# Side-chain replacements in a minibinder against FBW2

The target was the F-box protein FBW2 from Mesangiospermae.

Target sequence: MIFSYITEHAGSLQTLRLPRSEIGDSIVEQTAGGLSTITFLDLSYCGKIGSRALEAIGKNCKLLVGLCRNMHPLDTAGKPLMDEEAHAIATTMPRLKHLEMAYHLISTKSALQILSSCTELEFLDLRRCWDVQLEDKFLKEKYPKLKVLGPLILDYYERE

Starting binder: NSIAITILRFPNPNGDDEGEDDLFAVRAIITTEEDGKTTTRIEPIKVLRKKAALEYLDKVFNQ

Predicted structure:
């Protein structure tokens, strides 16, 4: 398995991008100890992982400063909230500087948990997180150095 | 040395569940430091079946 091979030989690995991978929670839990050197991980569009994989990553990858966990809208349509992924990120990855969660199914409460726990964030992408309600004024007042994209992208004037 | 790996899987619709006939686009970026100088080498993207992708990754990790 390519993922298992990478984790066994990752002594020099700092960046790993595996978008749309078929890896599941169990293999990540078993092998994340081999990824302790990574600083950046992209697991966007990985439909077979969830909070178990993210928790294992956060617990083993103590140098991690960047995570991409963008979702495909077809993989989230009609599904319940996935707040447990936000909880895993907030509790195990407090040193993140860069986080992408476009199209994710997290709540406002979970987004706030990430913001309060990941105090070193410099960039947060929440575009098209339809269940998140955060105002620009609130974010600029409380997190003035943080660049936040979304959750809502407004491309037009409303009858002005 | 530091290594950045990107792998994108293209499933074979007629392939088995083990993915032996899948194609993998692999990009490796290798940063080396020699005499205080940092150099970065961006390998050409390889599109490979699983076995060849593993062999390529072996070369990348072992230089």
């Amino acid at each position: 398995m390519i993922f298992s091979y990478i984790t066994e030989h990752a002594g020099s690995l700092q960046t790993l991008r595996l978008p749309r991978s078929e890896i599941g929670d169990s293999i990540v839990e078993q092998t994340a100890g081999g990824l302790s050197t990574i600083t950046f991980l992209d697991l966007s569009y990985c439909g077979k992982i969830g909070s178990r994989a993210l928790e294992a990553i956060g617990k083993n990858c103590k140098l991690l400063v960047g995570l991409c966990r963008n979702m495909h809208p077809l993989d989230t349509a009609g599904k319940p909230l996935m707040d447990e992924e936000a909880h895993a990120i907030a509790t195990t990855m407090p040193r993140l500087k860069h986080l992408e969660m476009a199209y994710h199914l997290i709540s406002t409460k979970s987004a706030l948990q990430i913001l309060s726990s990941c105090t070193e964030l410099e960039f947060l992408d929440l575009r098209r997180c339809w269940d998140v309600q955060l105002e620009d004024k609130f974010l600029k007042e409380k997190y003035p150095k943080l660049k936040v994209l979304g959750p809502l992208i407004l491309d037009y004037y409303e009858r002005e | 040395n530091s290594i950045a790996i990107t792998i994108l899987r293209f499933p074979n619709p007629n392939g088995d569940d083990e993915g032996e006939d899948d194609l993998f686009a692999v990009r490796a970026i290798i940063t080396t430091e020699e005499d205080g100088k940092t150099t970065t080498r961006i390998e050409p993207i390889k599109v490979l079946r699983k076995k060849a992708a593993l062999e390529y990754l072996d070369k990348v990790f072992n230089q």

All structures and outcomes here were computed predictions, untested by experiment.

## I5N and D58N

In the starting design, the first parent, binder I5 lay in the first strand, packing against target L13 and L16 and forming backbone hydrogen bonds with T15 and R17. Helix residue D58 hydrogen-bonded to target Y5. Compared with the parent, the candidate carrying I5N and D58N showed a large loss of predicted affinity. It could not be placed reliably on the target. A polar amide probably suited the leucines poorly, although D58N may have contributed.

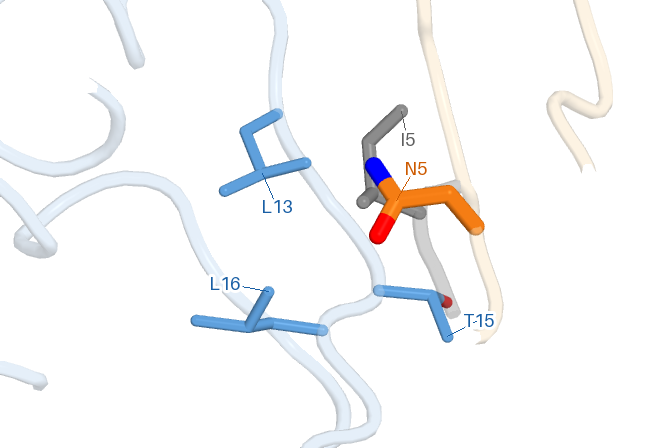
Binder I5N overlaid on the parent's pose near target L13, T15 and L16, with the old side chain gray, the new one orange and target residues blue. In every panel, a dashed line is a polar contact in that particular model; the text goes by what most predictions agree on, which may be fewer bonds.

## I7F and L54E

Binder I7 paired its backbone with target R17 and touched L18, while L54, in the helix, rested against target I2 and Y5. Together, I7F and L54E were expected to lower affinity sharply. No dependable binding pose emerged. Either a bulky ring in the strand or a charge against nonpolar surface could have been responsible.

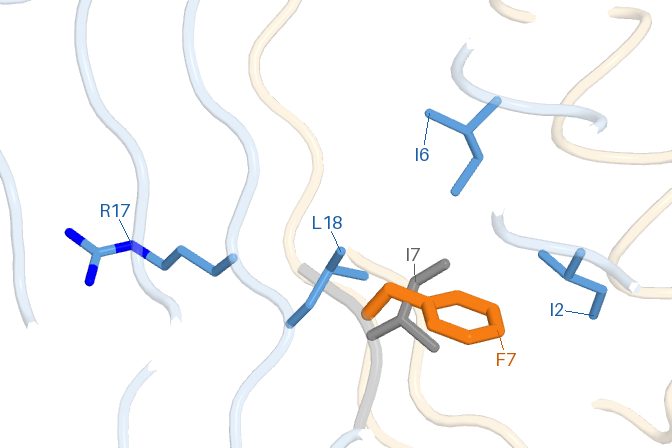
Binder I7F with target I2, I6, R17 and L18.

## A4I and F61E

Binder A4, in the strand, touched target T15, and helix residue F61 covered target Y5, I6 and H9. The predicted effect of A4I with F61E was strongly unfavorable, and the binder's position became uncertain. Glutamate was a likely liability on this largely nonpolar patch, but the larger residue at position 4 was also suspect.

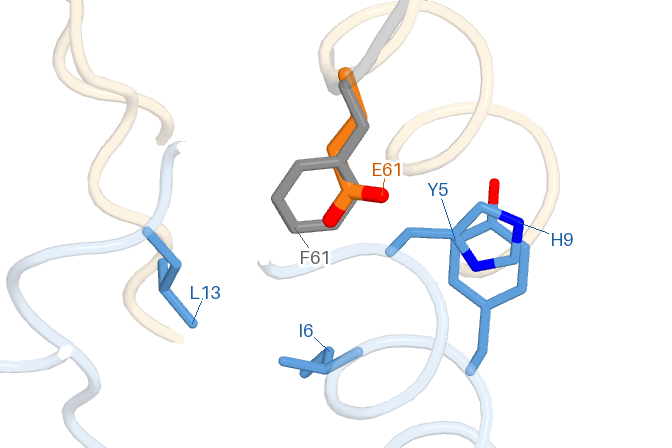
Binder F61E overlaid on the parent's pose near target Y5, I6, H9 and L13.

## S2D and K50R

Near the start of the strand, binder S2 lay against target Q14; K50, in the helix, only grazed target M1 and I2. With S2D and K50R, predicted binding moved neither up nor down appreciably, and the parent was kept. D2 added a hydrogen bond to Q14, and R50 remained marginal. An exposed hydrogen bond competes with water, which may explain the lack of gain.

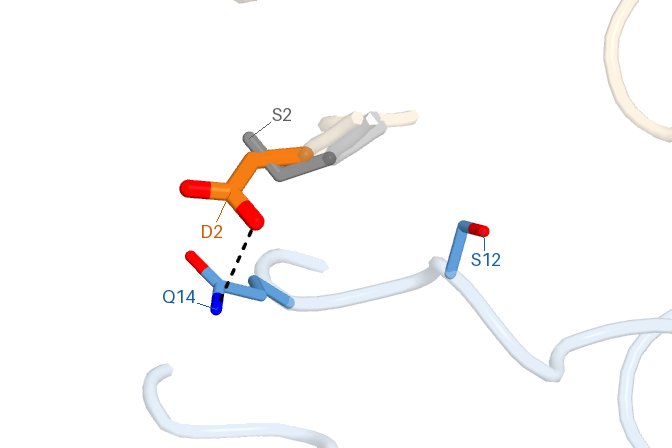
Binder S2D with target S12 and Q14.

## K50L and D58S

K50L replaced the binder lysine at the fringe of target M1 and I2, and D58S the hydrogen-bond partner of target Y5. Modelled binding was essentially unaffected, so neither was retained. L50 settled against M1, S58 scarcely reached Y5, and binder I7 and L57 gained contact with target I2. The hydrogen bond was apparently dispensable, or the added packing offset its loss.

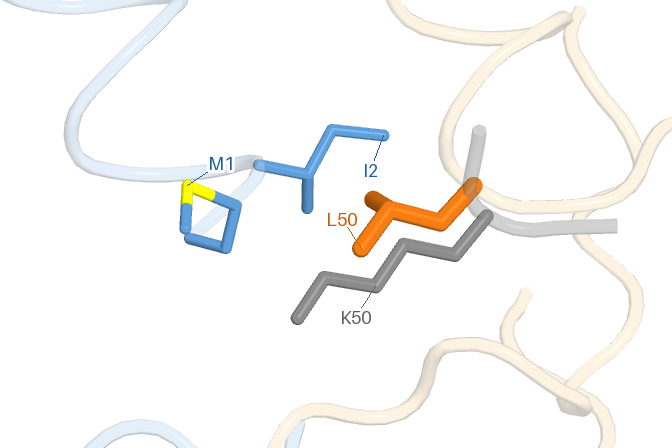
Binder K50L with target M1 and I2.

## D58M and F61I

Binder D58 hydrogen-bonded to target Y5, and F61 spanned target Y5, I6 and H9. Relative to the parent, the candidate with D58M and F61I lost predicted affinity. M58 packed against Y5. I61 kept H9 and made a backbone hydrogen bond to target S12, but gave up Y5 and I6; binder S2 gained a hydrogen bond to Q14. Isoleucine, branched close to the backbone, may have fitted this helical site poorly.

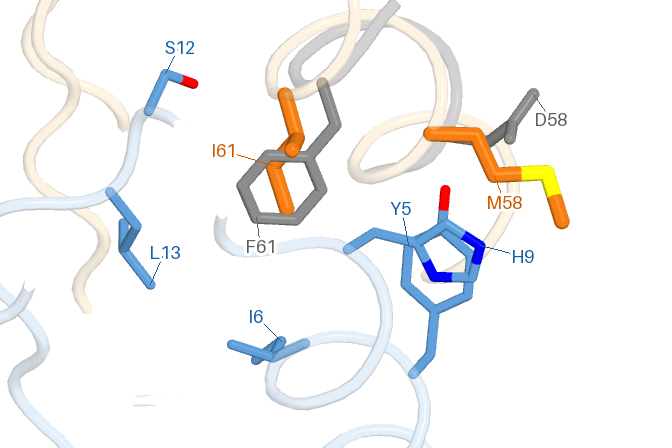
Binder F61I and D58M with target Y5, I6, H9, S12 and L13.

## S2Q and K50F

Binder S2 contacted target Q14, whereas K50 hardly met target M1 and I2. S2Q with K50F was expected to weaken binding. Q2 only brushed target S12 and Q14, while F50 packed against both M1 and I2. Extra nonpolar contact at the rim seemed insufficient, though the cost could not be assigned to either replacement.

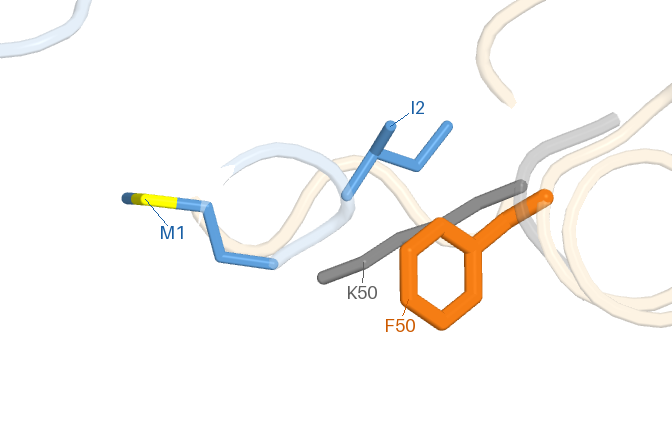
Binder K50F with target M1 and I2.

## I5V and L8D

Within the strand, binder I5 touched target L13 and L16, and L8 rested on target P19. The computed effect of I5V and L8D on binding was unfavorable. V5 preserved the backbone pairing and the L13 contact but no longer reached L16. D8 traded P19 for a salt bridge with target R20. An exposed ion pair probably did not repay the nonpolar surface removed.

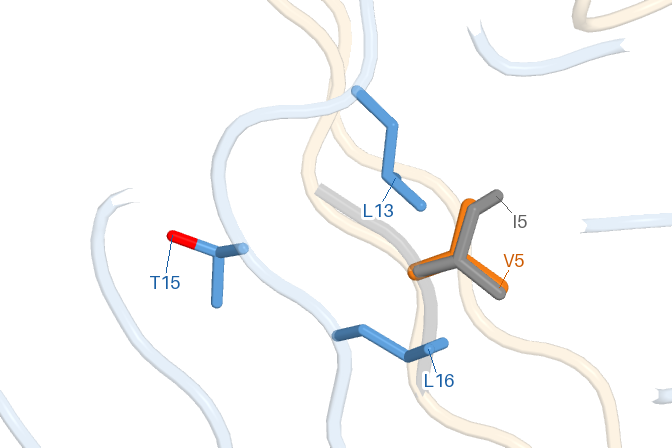
Binder I5V with target L13, T15 and L16.

## F24Y and F61I

Binder F24, in the second strand, packed against target I2, and F61 against target Y5, I6 and H9. F24Y with F61I sent predicted binding downward. Y24 still touched I2, I61 retained only H9, and binder S2 again hydrogen-bonded to Q14. Both candidates containing F61I had now declined, which implicated it without isolating it.

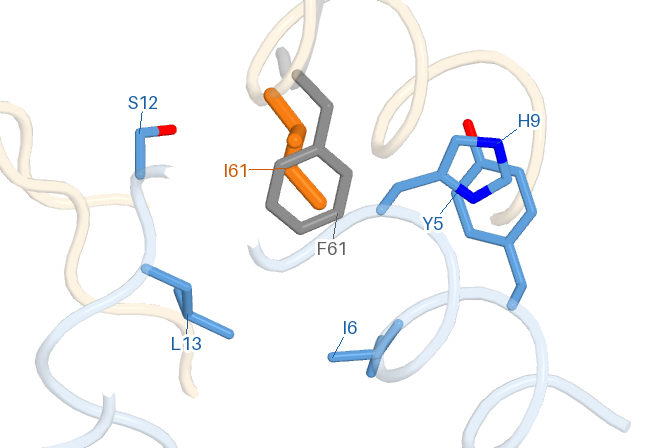
Binder F61I with target Y5, I6, H9, S12 and L13.

## I5L and F61L

Leucine replaced both binder I5, which touched target L13 and L16, and F61, which touched target Y5, I6 and H9. With I5L and F61L, predicted binding improved, and this candidate became the parent. L5 kept L13 and the backbone pairing, L61 kept only H9, and binder I7 newly reached target I6. The lost contacts resembled those of V5 and I61, so contacts alone did not explain the gain. Leucine's shape may have let strand and helix settle better together.

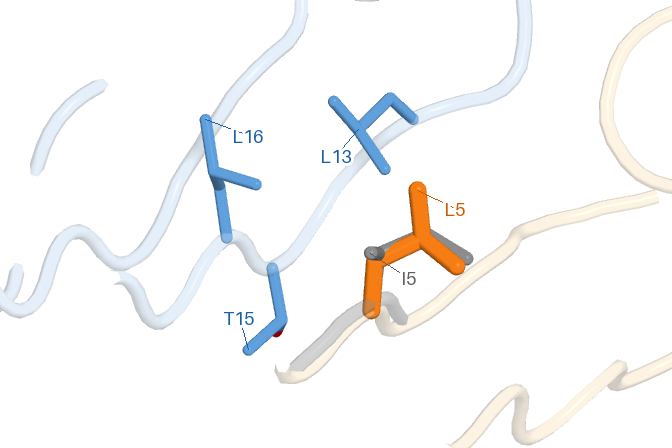
Binder I5L with target L13, T15 and L16.

## T6E and K50L

In the new parent, strand residue T6 lay against target R17, and binder K50 skimmed target M1. Against this parent, the candidate bearing T6E and K50L showed lower predicted affinity. E6 touched R17 without forming a salt bridge, L50 met target I2, and binder L57 lost target I6. Because K50L had been tolerated in another setting, suspicion fell on the loss of threonine, which favors strands.

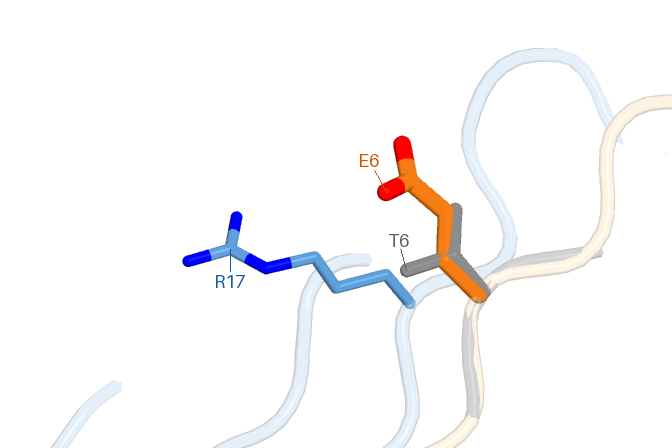
Binder T6E with target R17.

## R9H and N12V

Binder R9, late in the strand, formed a salt bridge with target E22; loop residue N12 had no consistent target contact. R9H and N12V were expected to raise affinity, and both were carried into the next parent. Binder H9 only grazed E22, and V12 stayed clear of the target. However, binder E18 now packed against target M1 and I2 and hydrogen-bonded to the I2 backbone. The benefit was plausibly indirect, arising from a repositioned loop.

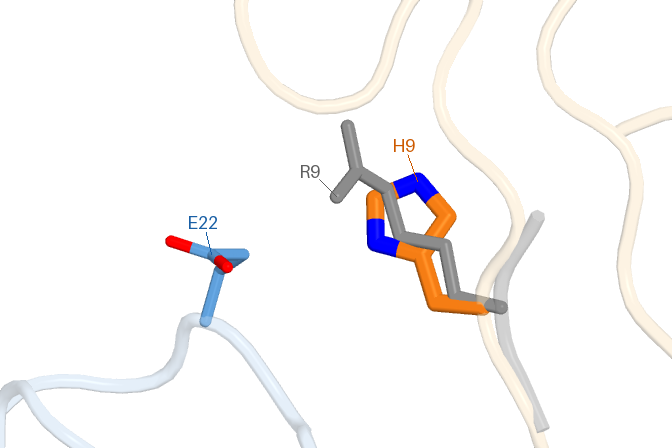
Binder R9H with target E22.

## H9N and L61E

The binder's H9 lightly touched target E22, while its L61 packed against the target's H9. The predicted effect of H9N with L61E was severely unfavorable, leaving no well-defined pose. Glutamate at position 61 had now accompanied this result twice, suggesting that the site needed a nonpolar side chain.

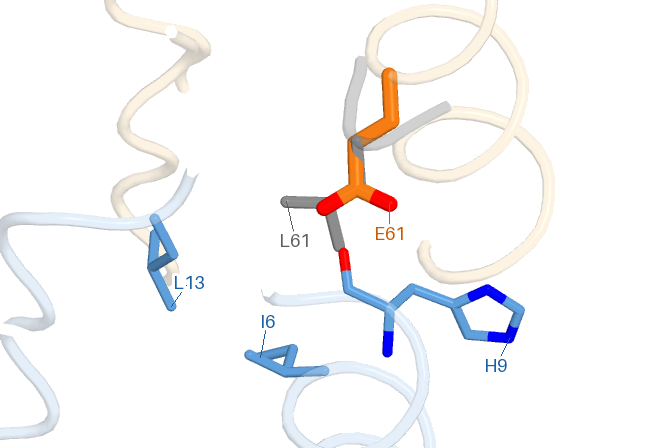
Binder L61E overlaid on the parent's pose near target I6, H9 and L13.

## I7V and A53E

Binder I7 packed against target I6 and L18 and paired with the R17 backbone; A53, in the helix, just reached target I2. With I7V and A53E, predicted binding fell steeply, and the complex could not be modelled with confidence. Valine may have left a gap, or glutamate may have brought charge too close to I2.

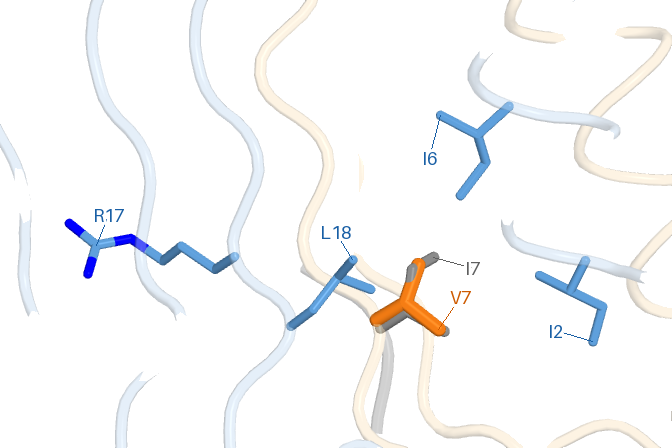
Binder I7V with target I2, I6, R17 and L18.

## A4L and L8F

Strand residues A4 and L8 of the binder rested on target T15 and P19, respectively. Under A4L and L8F, modelled binding suffered greatly. L4 and F8 kept those same partners, so the contacts offered no explanation. Larger side chains may have crowded the paired strands or the binder's own fold.

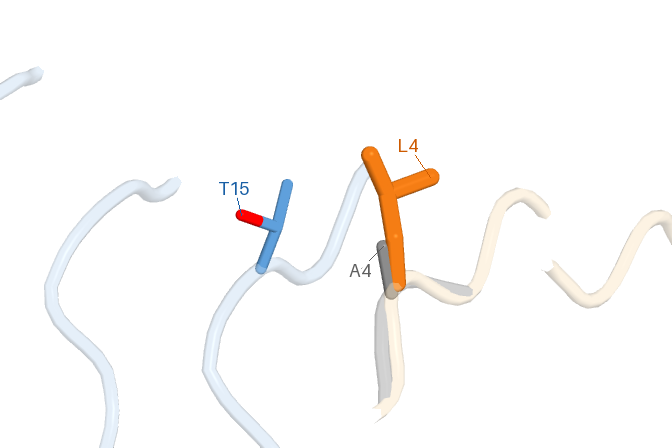
Binder A4L with target T15.

## A4L and E18D

Binder A4 touched target T15, and loop residue E18 engaged target M1 and I2. Compared with the parent, the candidate carrying A4L and E18D showed a large drop in predicted affinity. L4 still met T15, and binder N62 gained a hydrogen bond to target Y5, but D18 lost consistent contact, probably because aspartate was too short. Every enlargement of A4 had also coincided with a steep decline, so both replacements were plausible causes.

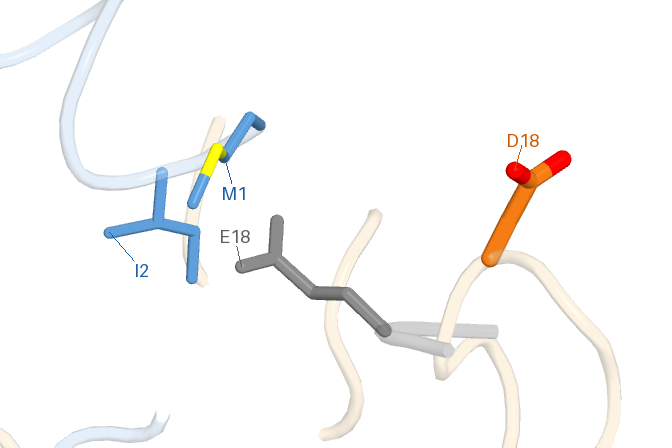
Binder E18D with target M1 and I2.

## L5R and L8D

Binder L5 packed against target L13 and paired with the T15 and R17 backbone; L8 lay on target P19. L5R with L8D was expected to reduce affinity drastically, and no reliable pose remained. L8D had earlier been compatible with a defined complex, so arginine facing nonpolar surface was the likelier cause.

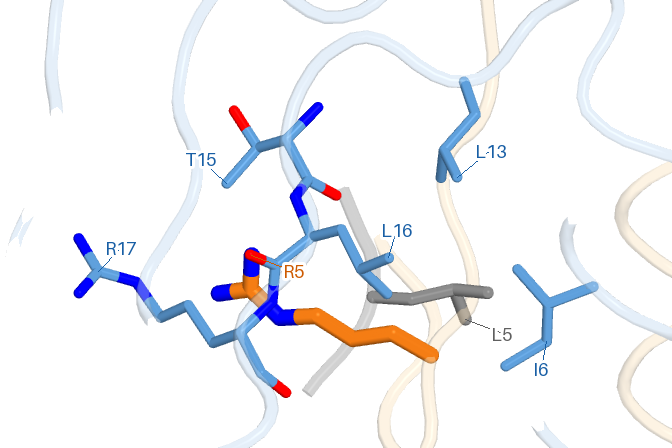
Binder L5R overlaid on the parent's pose near target I6, L13, T15, L16 and R17.

## N1V and L5E

The binder's terminal N1 made only glancing contact with target S12, and L5 sat against target L13. The computed effect of N1V and L5E was strongly unfavorable, with the binder's placement unresolved. Asparagine, arginine and glutamate at position 5 had all accompanied this result, pointing to a need for hydrophobicity there.

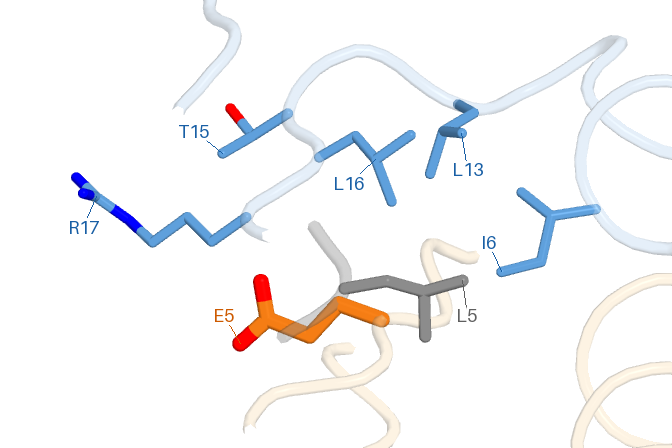
Binder L5E overlaid on the parent's pose near target I6, L13, T15, L16 and R17.

## I3K and L54Y

Binder I3 formed backbone hydrogen bonds with target S12, Q14 and T15 and packed against S12 and L13; L54 touched target I2 and Y5. I3K with L54Y shifted predicted binding downward, and the parent stood. K3 kept the backbone pairing but exchanged its packing for a hydrogen bond to S12. Y54 kept its partners and added hydrogen bonds to the target's M1 and I2 backbone, while binder L57 lost Y5. The new polar contacts apparently did not compensate for the lost packing.

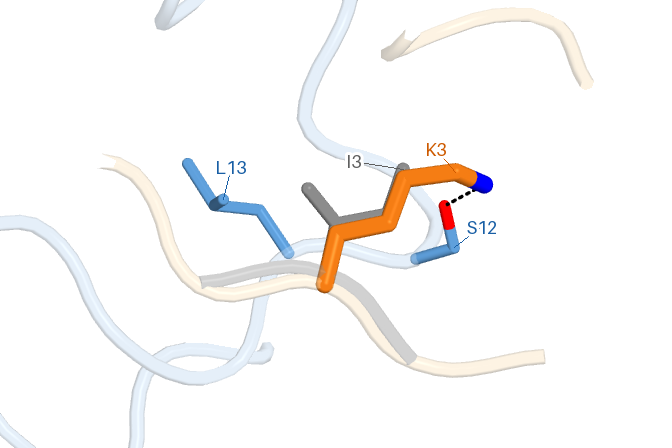
Binder I3K with target S12 and L13.

## The final design and the target's preferences

The best design carried I5L, R9H, N12V and F61L. Its predicted binding was far better than that of the starting binder, and its interface was modelled with confidence.

Final binder: NSIALTILHFPVPNGDDEGEDDLFAVRAIITTEEDGKTTTRIEPIKVLRKKAALEYLDKVLNQ

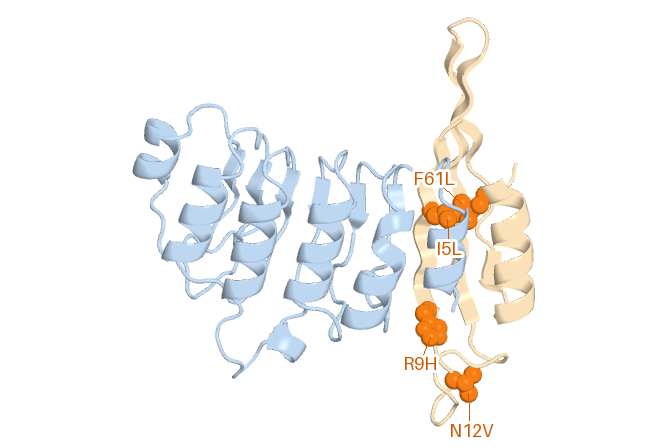
The whole final complex, with the target pale blue, the binder pale orange and side chains that differ from the start as orange spheres.

The predictions favored a binder strand that paired through positions 3, 5 and 7 with the target backbone at S12, Q14, T15 and R17. Aliphatic side chains there, I3, L5 and I7, covered target L13, I6 and L18. Between and beside them, the favored binder residues were a small alanine at 4, threonine at 6 and leucine at 8, against target T15, R17 and P19.

The target's helix was best met by nonpolar binder residues: F24, L54 and L57 around target I2, Y5 and I6, and L61 against target H9. Binder D58 supplied an apparently replaceable hydrogen bond to Y5, and glutamate at 18 had the length to reach target M1 and I2.

Since replacements came in pairs, individual preferences remained inferences. The predictions argued against polar or charged side chains at binder position 5, glutamate at 54 or 61, bulk at 4 and a change of size at 7. They gave no reason to trade nonpolar packing for exposed hydrogen bonds or salt bridges.